# Nanobody variants against a Roadblock/LAMTOR2 domain

The target is a Roadblock/LAMTOR2 domain-containing protein from Cyanobacteriota: MAINTQKLGNVLQNFVSITSNVQGAAMVTTDGLPLASCLPGSMDEERVSAMSAAMLSLGERIGRELGRGEMDRVYIHGQEGFSILTSCGADAVFLVLADKEAKQGVLMLEIKRALTELMLILS

The starting nanobody, numbered sequentially along its chain: EVQLVESGGGLVQPGRSLTLSCAASGSTVSSNTMGWYRQAPGKQRELVAAINSVVTAYADSVKGRFTISRDNAKNSIYLQMNSLRPEDTALYYCARIDIIKSGATYWGQGTQVTVSS

A model of the two together, with the target as the first chain:
Amino acid sequence: MAINTQKLGNVLQNFVSITSNVQGAAMVTTDGLPLASCLPGSMDEERVSAMSAAMLSLGERIGRELGRGEMDRVYIHGQEGFSILTSCGADAVFLVLADKEAKQGVLMLEIKRALTELMLILS
Amino acid sequence: EVQLVESGGGLVQPGRSLTLSCAASGSTVSSNTMGWYRQAPGKQRELVAAINSVVTAYADSVKGRFTISRDNAKNSIYLQMNSLRPEDTALYYCARIDIIKSGATYWGQGTQVTVSS
Repeated sequence: MAINTQKLGNVLQNFVSITSNVQGAAMVTTDGLPLASCLPGSMDEERVSAMSAAMLSLGERIGRELGRGEMDRVYIHGQEGFSILTSCGADAVFLVLADKEAKQGVLMLEIKRALTELMLILS
Repeated sequence: EVQLVESGGGLVQPGRSLTLSCAASGSTVSSNTMGWYRQAPGKQRELVAAINSVVTAYADSVKGRFTISRDNAKNSIYLQMNSLRPEDTALYYCARIDIIKSGATYWGQGTQVTVSS
């Protein structure tokens, strides 16, 4: 395996630790395999990864079928917070779980900063 | 078959600008992560800049001076290099990056950039 999973995990742990209102994060392949995660202990990494890949697949299909282009991100706004999936090229998706106190603009900036760091590691 | 062809290299004086181009065939730049790498004499190849549909990323040594971009209609990526320094002298490669394999899976032949008085 050419992926440095330790570096990925360190970036995710730091991102969750220092970013206000972020409760967890994961980097998941399009096949539903976790590359790295920092999730609350009550969450099943494999189940979260499979759900993330399925949502990515559906989002990509909707984009193609409805002429919306390639998917950049999906927001799931729940009563207890946000689940945000952001595409990481053709190969992976970045999941972020945020509480309902998160400010969307600030959160998106922090997600882009994390993705920039992750892309450098994955490149 | 994926082919990447770089152009635009040359000899320039410090402080000047240069634009590198990379034309891709057999693969679409819009759906992939693409990047520029460089290799100076006696040094290891290093990532300079990468781009996909969501983000761009730059090596610290070039931030603020270099800009990566893409033109999906021409299936091409570009590297605008401003405020060039002698340490930017290198062979510059266009690459398609495989995020899962953590590296480039296809390379061009490279285009030489030489920054000298």

Every structure and binding outcome here comes from prediction, and none has been measured.

## CDR2 and CDR3 around the target's C-terminal end

The first candidate changes valine 55 to glutamine and serine 102 to tryptophan. In CDR2, Val55 rests against the target's helical Lys112, Leu115 and Met119, while Ser102 in CDR3 meets target Ile3 and Leu122. Relative to the starting baseline, the pair is predicted to strongly disfavor complex formation. No reliable binding arrangement emerges. Either a polar group on the helix or a bulky ring at 102 could be responsible.

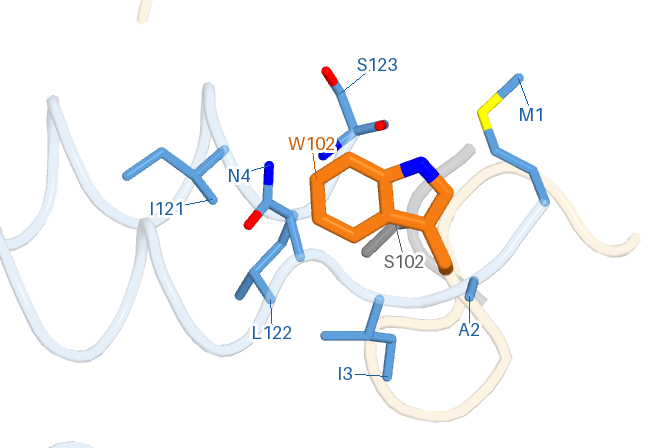
Serine 102 to tryptophan near target Ile3 and Leu122, with the old side chain gray, the new one orange and target residues blue. Throughout, dashed lines are the polar contacts of just the one model drawn; the text counts only contacts that most of the models share.

The next candidate changes aspartate 98 to proline in CDR3, removing a negative charge close to the target's Asp91. After this change, the binder is expected to hold on far more loosely than the baseline does. Its placement becomes uncertain, perhaps because proline restricts the loop's backbone in a way that outweighs any relief from repulsion.

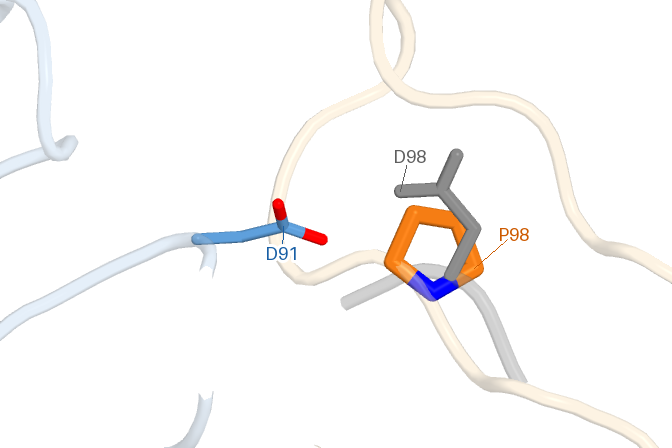
Aspartate 98 to proline beside target Asp91.

Changing glycine 103 to tyrosine enlarges a CDR3 residue that only grazes target Leu122 and Ser123. The prediction is a poorer binder than the baseline. The modelled complex is too uncertain to supply contacts, but the loop may need glycine's flexibility or small size.

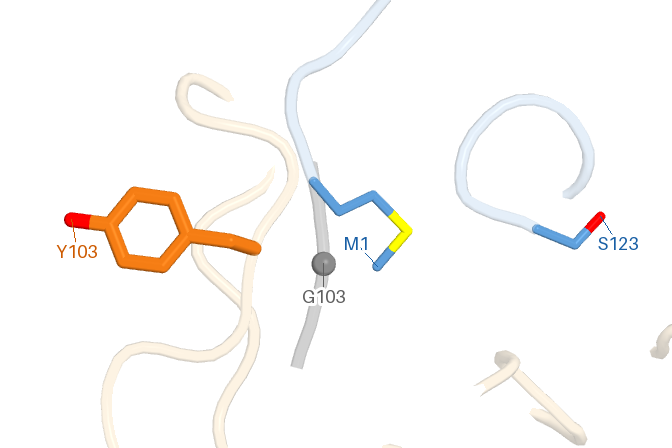
Glycine 103 to tyrosine near target Met1 and Ser123.

In CDR2, asparagine 52 to tyrosine comes with threonine 56 to leucine. Asn52 lightly brushes target Cys88, Gly89 and Met119, and Thr56 skims target Thr116 and Met119. Relative to the baseline, the pair is computed to strongly disfavor binding. The binder finds no dependable position. Crowding is plausible, though neither change is isolated.

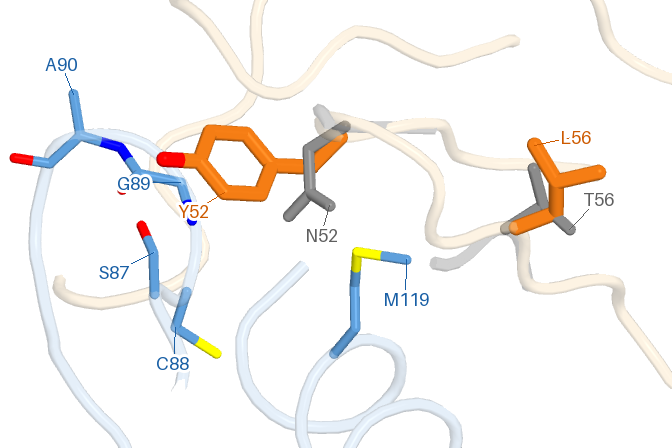
Asparagine 52 to tyrosine and threonine 56 to leucine, laid onto the earlier design's pose near target Cys88, Gly89 and Met119.

Another candidate changes serine 53 to arginine and isoleucine 99 to leucine. Ser53 in CDR2 hardly reaches target Asp72, while Ile99 in CDR3 sits against target Cys88, Asp91 and Leu122. With both changes, the binder is predicted to hold on more tightly, and it becomes the baseline. Arg53 forms salt bridges with target Glu70 and Asp72 and a hydrogen bond to the backbone of target Met71. Leu99 keeps the contacts with Cys88 and Leu122 and a backbone hydrogen bond to Asp91. Pairing a long, positive side chain with an acidic patch is a likely benefit, but leucine may contribute too.

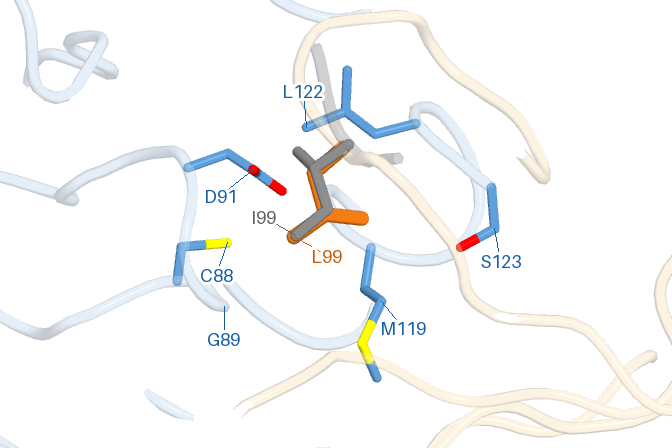
Isoleucine 99 to leucine among target Cys88, Asp91 and Leu122.

## The edges of the interface

Threonine 56 to aspartate and tyrosine 58 to glutamate alter the fringe of CDR2, where Thr56 skims target Thr116 and Met119 and Tyr58 grazes target Leu120. The result is a predicted better binder, and both changes carry forward. The new side chains remain just as peripheral, although the binder's Val54 gains contact with target Lys112. Their own contacts do not explain the improvement.

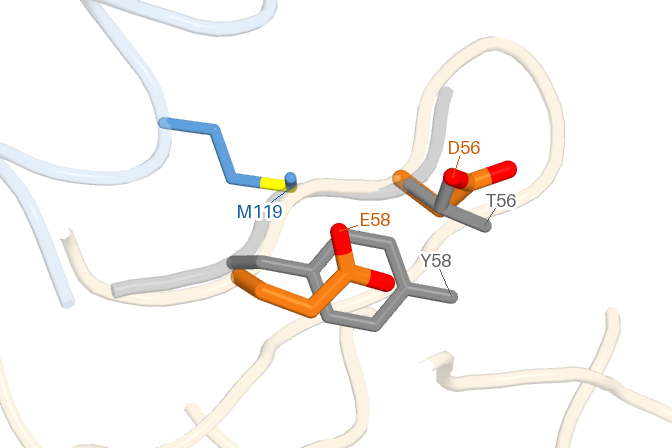
Threonine 56 to aspartate and tyrosine 58 to glutamate, with target Met119.

Next come asparagine 52 to methionine and serine 102 to arginine. In the current baseline, Asn52 lies against target Gly89, and Ser102 hydrogen-bonds to the backbone of target Leu122. In the prediction, the pair strongly disfavors complex formation. No trustworthy arrangement remains to show which change is responsible.

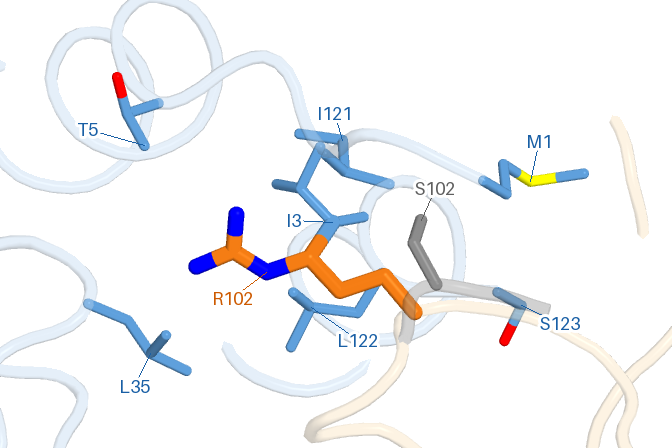
Serine 102 to arginine near target Ile3, Leu122 and Ser123.

The following candidate changes serine 102 to arginine alone, starting from the same bond to target Leu122. This binder is expected to hold on more tightly than the baseline, and replaces it. Arg102 hydrogen-bonds to the backbones of target Leu122 and Ser123, although the binder's Arg53 loses a hydrogen bond to target Ser87. Arginine's reach probably helps secure the end of the target chain. The comparison also implicates Met52 in the previous result.

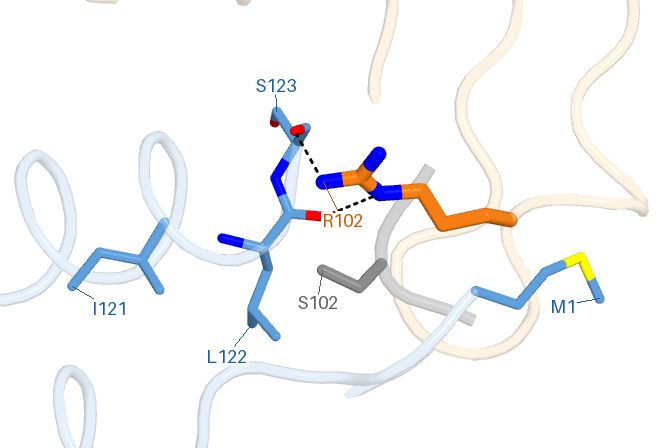
Serine 102 to arginine beside target Leu122 and Ser123, with the old binder laid onto the new pose.

## The target's strands and neighboring helix

Valine 54 to isoleucine is paired with leucine 99 to tryptophan. Val54 touches target Thr86 and Lys112, and Leu99 touches target Cys88, Asp91 and Leu122. This is predicted to be a poorer binder than the baseline. Ile54 adds target Asp72, and Trp99 reaches further hydrophobic target residues, including Met27, Leu35 and Leu118. However, the binder's Arg102 loses its bonds to the target backbone, and its Ile97 leaves target Ser123. The large ring may gain contact at its neighbors' expense.

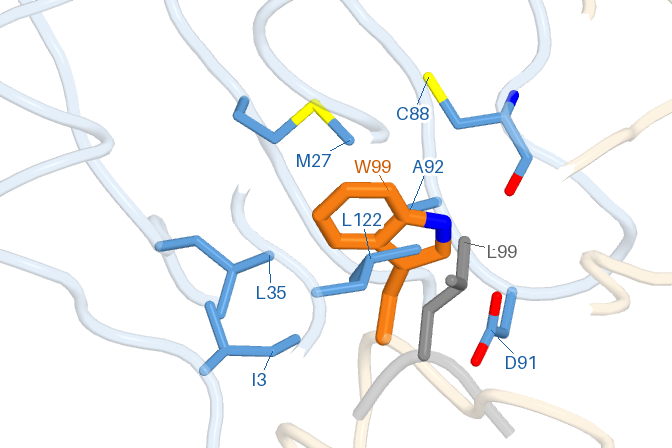
Leucine 99 to tryptophan among target Met27, Leu35, Cys88 and Leu122.

Isoleucine 100 to arginine replaces a CDR3 side chain nestled against target Thr29, Leu35 and Asp91. Relative to the baseline, it is modelled as strongly disfavoring the complex. Arg100 loses Leu35 and forms no salt bridge with Asp91, while the binder's Arg102 again loses its hydrogen bonds. Despite the nearby acid, this site appears to prefer a hydrophobic side chain.

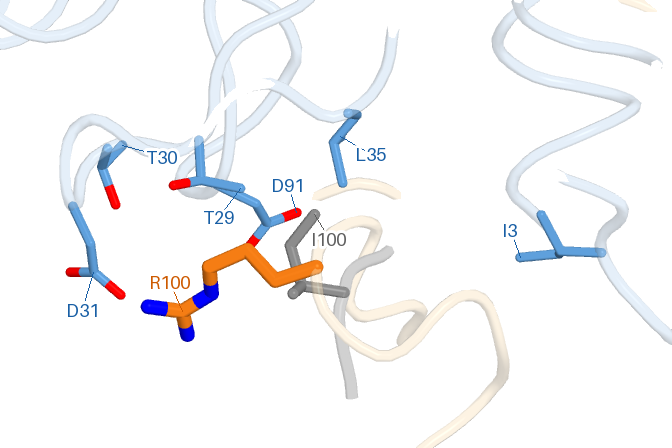
Isoleucine 100 to arginine near target Thr29, Leu35 and Asp91.

The next candidate changes alanine 57 to isoleucine and aspartate 98 to leucine. Ala57 in CDR2 contacts target Leu120, and Asp98 still lies near target Asp91. Afterward, the predicted hold is far looser than the baseline's. Ile57 spreads across target Thr116, Met119 and Leu120, whereas Leu98 makes only glancing contact. The binder's Ala50, Val54 and Ile97 lose their respective contacts with target Met119, Lys112 and Ser123. Bulk at 57 may shift the binder on the helix, or Asp98 may help shape CDR3.

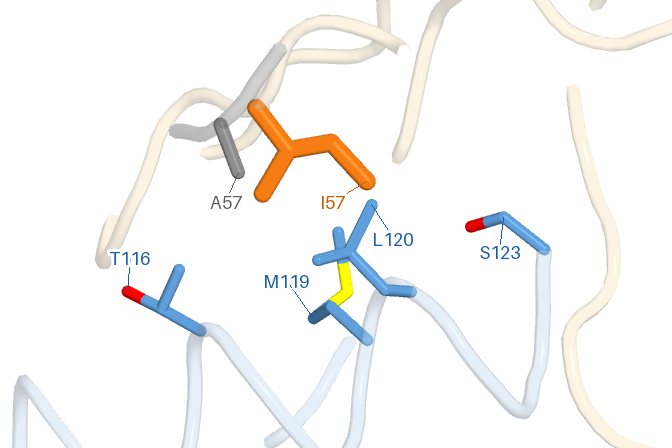
Alanine 57 to isoleucine against target Thr116, Met119 and Leu120.

Leucine 99 to tryptophan now comes alone, at the site lined by target Cys88, Asp91 and Leu122. The computed outcome is a poorer binder than the baseline. Trp99 again reaches target Met27, Leu35 and Leu118, and again the binder's Ile97 contact and Arg102 hydrogen bonds at the target's chain end disappear. Tryptophan is therefore enough to cause this trade, suggesting that a larger footprint for one residue can cost the loop more than it adds.

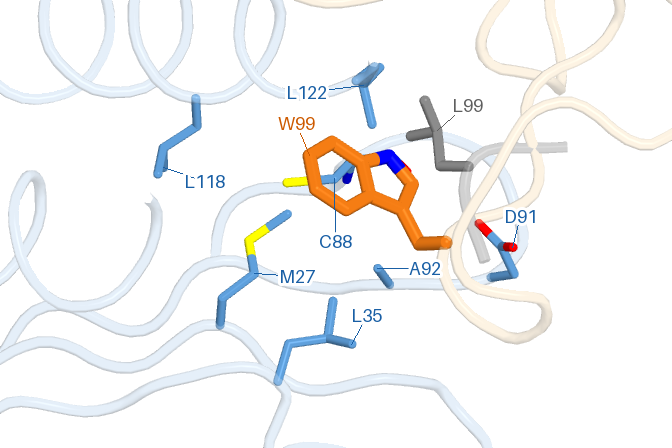
Leucine 99 to tryptophan among target Met27, Leu35, Leu118 and Leu122.

Alanine 57 to glycine removes the methyl group from a residue resting on target Leu120. Relative to the baseline, this is predicted to favor complex formation, and it carries forward. Gly57 itself only brushes the helix, but the binder's Val55 gains contact with target Thr116, and its Arg53 settles against target Asp72. Less bulk or a freer backbone may let CDR2 sit closer, which also fits the result with Ile57.

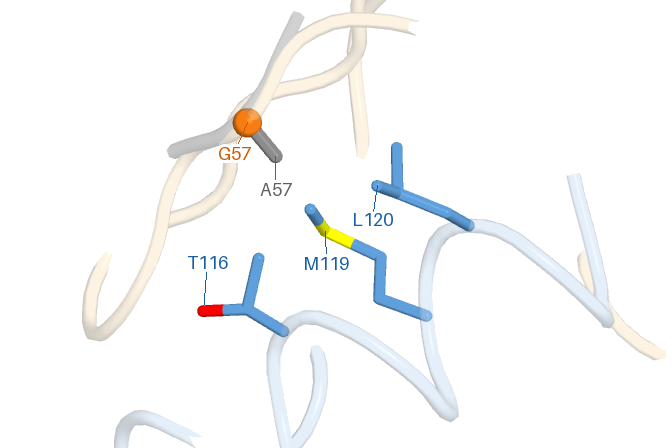
Alanine 57 to glycine beside target Thr116, Met119 and Leu120.

## Around target Leu122, Met119 and Thr86

Leucine 99 to asparagine puts a small polar group where leucine now touches target Asp91, Leu122 and Ser123. After this change, the binder is expected to hold on more loosely than the baseline does. Asn99 hydrogen-bonds to the backbone of Leu122, but gives up leucine's close contacts and its backbone bond to Asp91. The binder's Ile100 also loses target Leu35. The new bond probably cannot repay those losses.

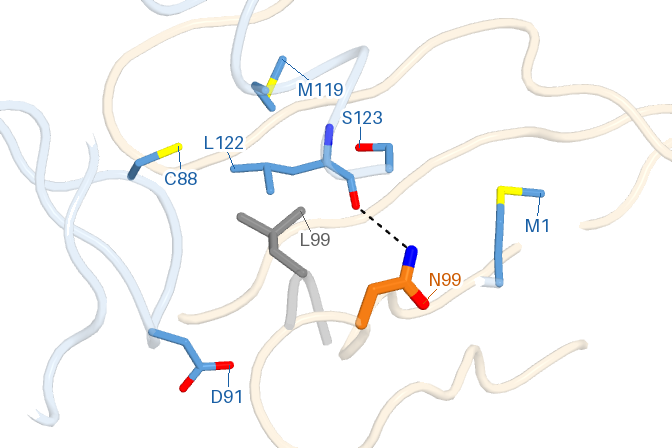
Leucine 99 to asparagine near target Asp91, Leu122 and Ser123.

Leucine 99 to histidine starts from those same contacts. The prediction is a binder on par with the baseline, so leucine stays. His99 fits against target Cys88, Asp91 and Leu122, retains the backbone bond to Asp91 and adds a bond to the backbone of Leu122. The site seems to accept some polarity if the side chain fills it without tryptophan's bulk.

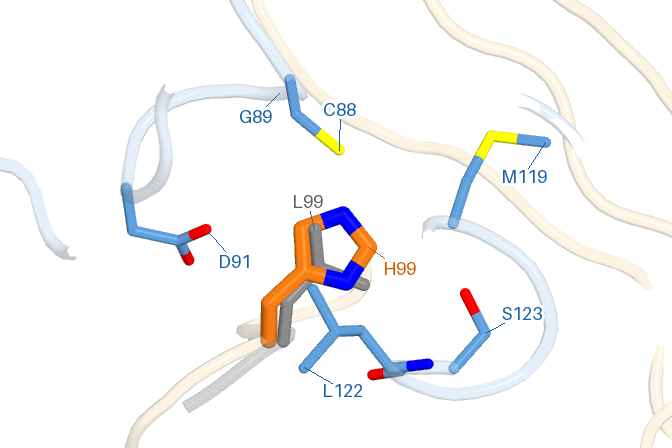
Leucine 99 to histidine among target Cys88, Asp91 and Leu122.

In CDR1, threonine 33 to tryptophan enlarges a residue that leans on target Met119. Relative to the baseline, it is predicted to strongly disfavor binding. Trp33 adds target Cys88 and Leu122, but the binder's Arg53 and Val54 lose close contact with target Asp72, and Val54 also leaves target Lys112. The ring may wedge CDR2 away from its seat.

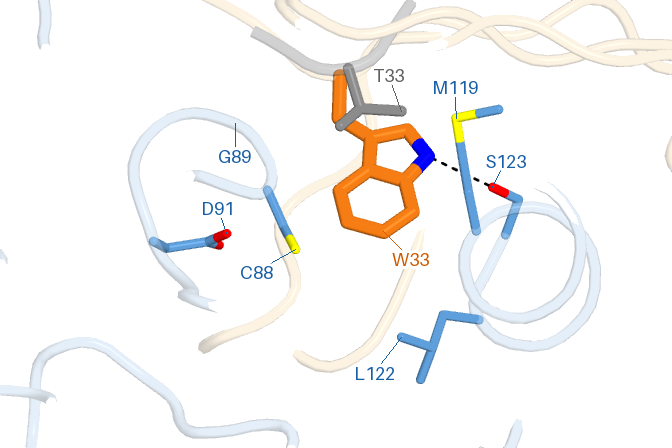
Threonine 33 to tryptophan near target Cys88, Met119 and Leu122.

Valine 54 to tyrosine replaces a compact CDR2 residue lying among target Asp72, Thr86 and Lys112. The modelled hold is far looser than the baseline's. Tyr54 hydrogen-bonds to target Arg73 and reaches target Leu115, but neither it nor the binder's Arg53 stays snug against Asp72. The ring may disturb the fit at the acidic patch, though the contacts hardly explain so large a drop.

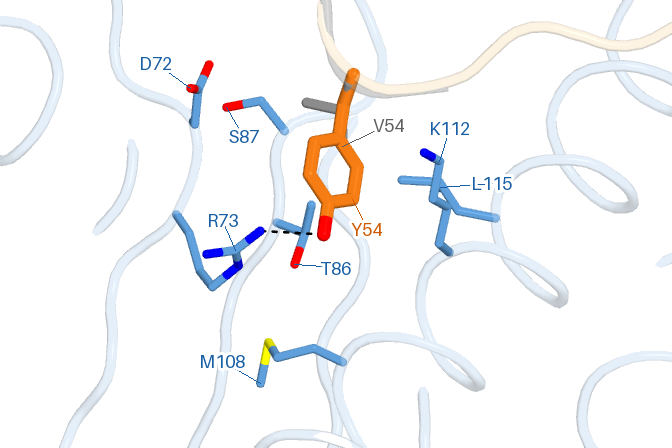
Valine 54 to tyrosine among target Asp72, Arg73, Thr86 and Lys112.

## The whole interface

The best design is the candidate that adds Gly57 to Arg53, Asp56, Glu58, Leu99 and Arg102. It has a confidently modelled interface and is predicted to bind far better than the start.

Its sequence is: EVQLVESGGGLVQPGRSLTLSCAASGSTVSSNTMGWYRQAPGKQRELVAAINRVVDGEADSVKGRFTISRDNAKNSIYLQMNSLRPEDTALYYCARIDLIKRGATYWGQGTQVTVSS

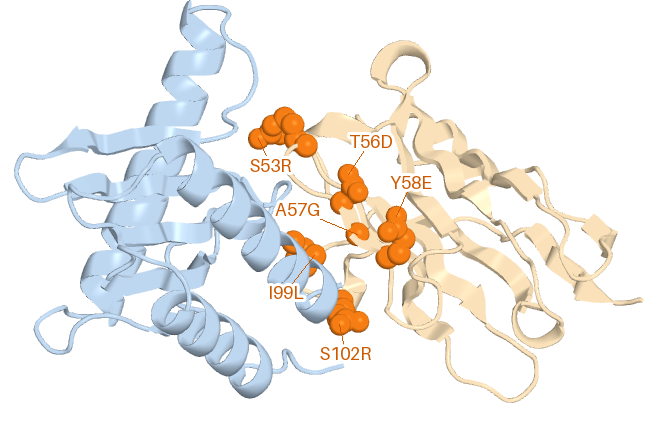
The final complex, with the target pale blue, the binder pale orange and side chains that differ from the start as orange spheres.

The predictions favor a binder with compact side chains along the target helix from Lys112 to Leu120. The binder's Thr33, Ala50, Val54 and Val55 cover this surface, with glycine preferred at 57. Beside them, the binder's positive Arg53 pairs with target Glu70 and Asp72, and acidic residues suit binder positions 56 and 58, although none of these is tested alone.

In CDR3, the predictions favor a medium-sized leucine or histidine at 99 that keeps the backbone bond to target Asp91, a hydrophobic isoleucine at 100 against target Thr29 and Leu35, and arginine at 102 bonding to the backbone of target Leu122 and Ser123.

They argue against large aromatic rings at binder positions 33, 54, 99 and 103, asparagine at 99 and arginine at 100. Enlarging the binder's Asn52 or replacing its Asp98 also looks risky. On this target, added contacts are expected to help most when neighboring residues keep their own hold.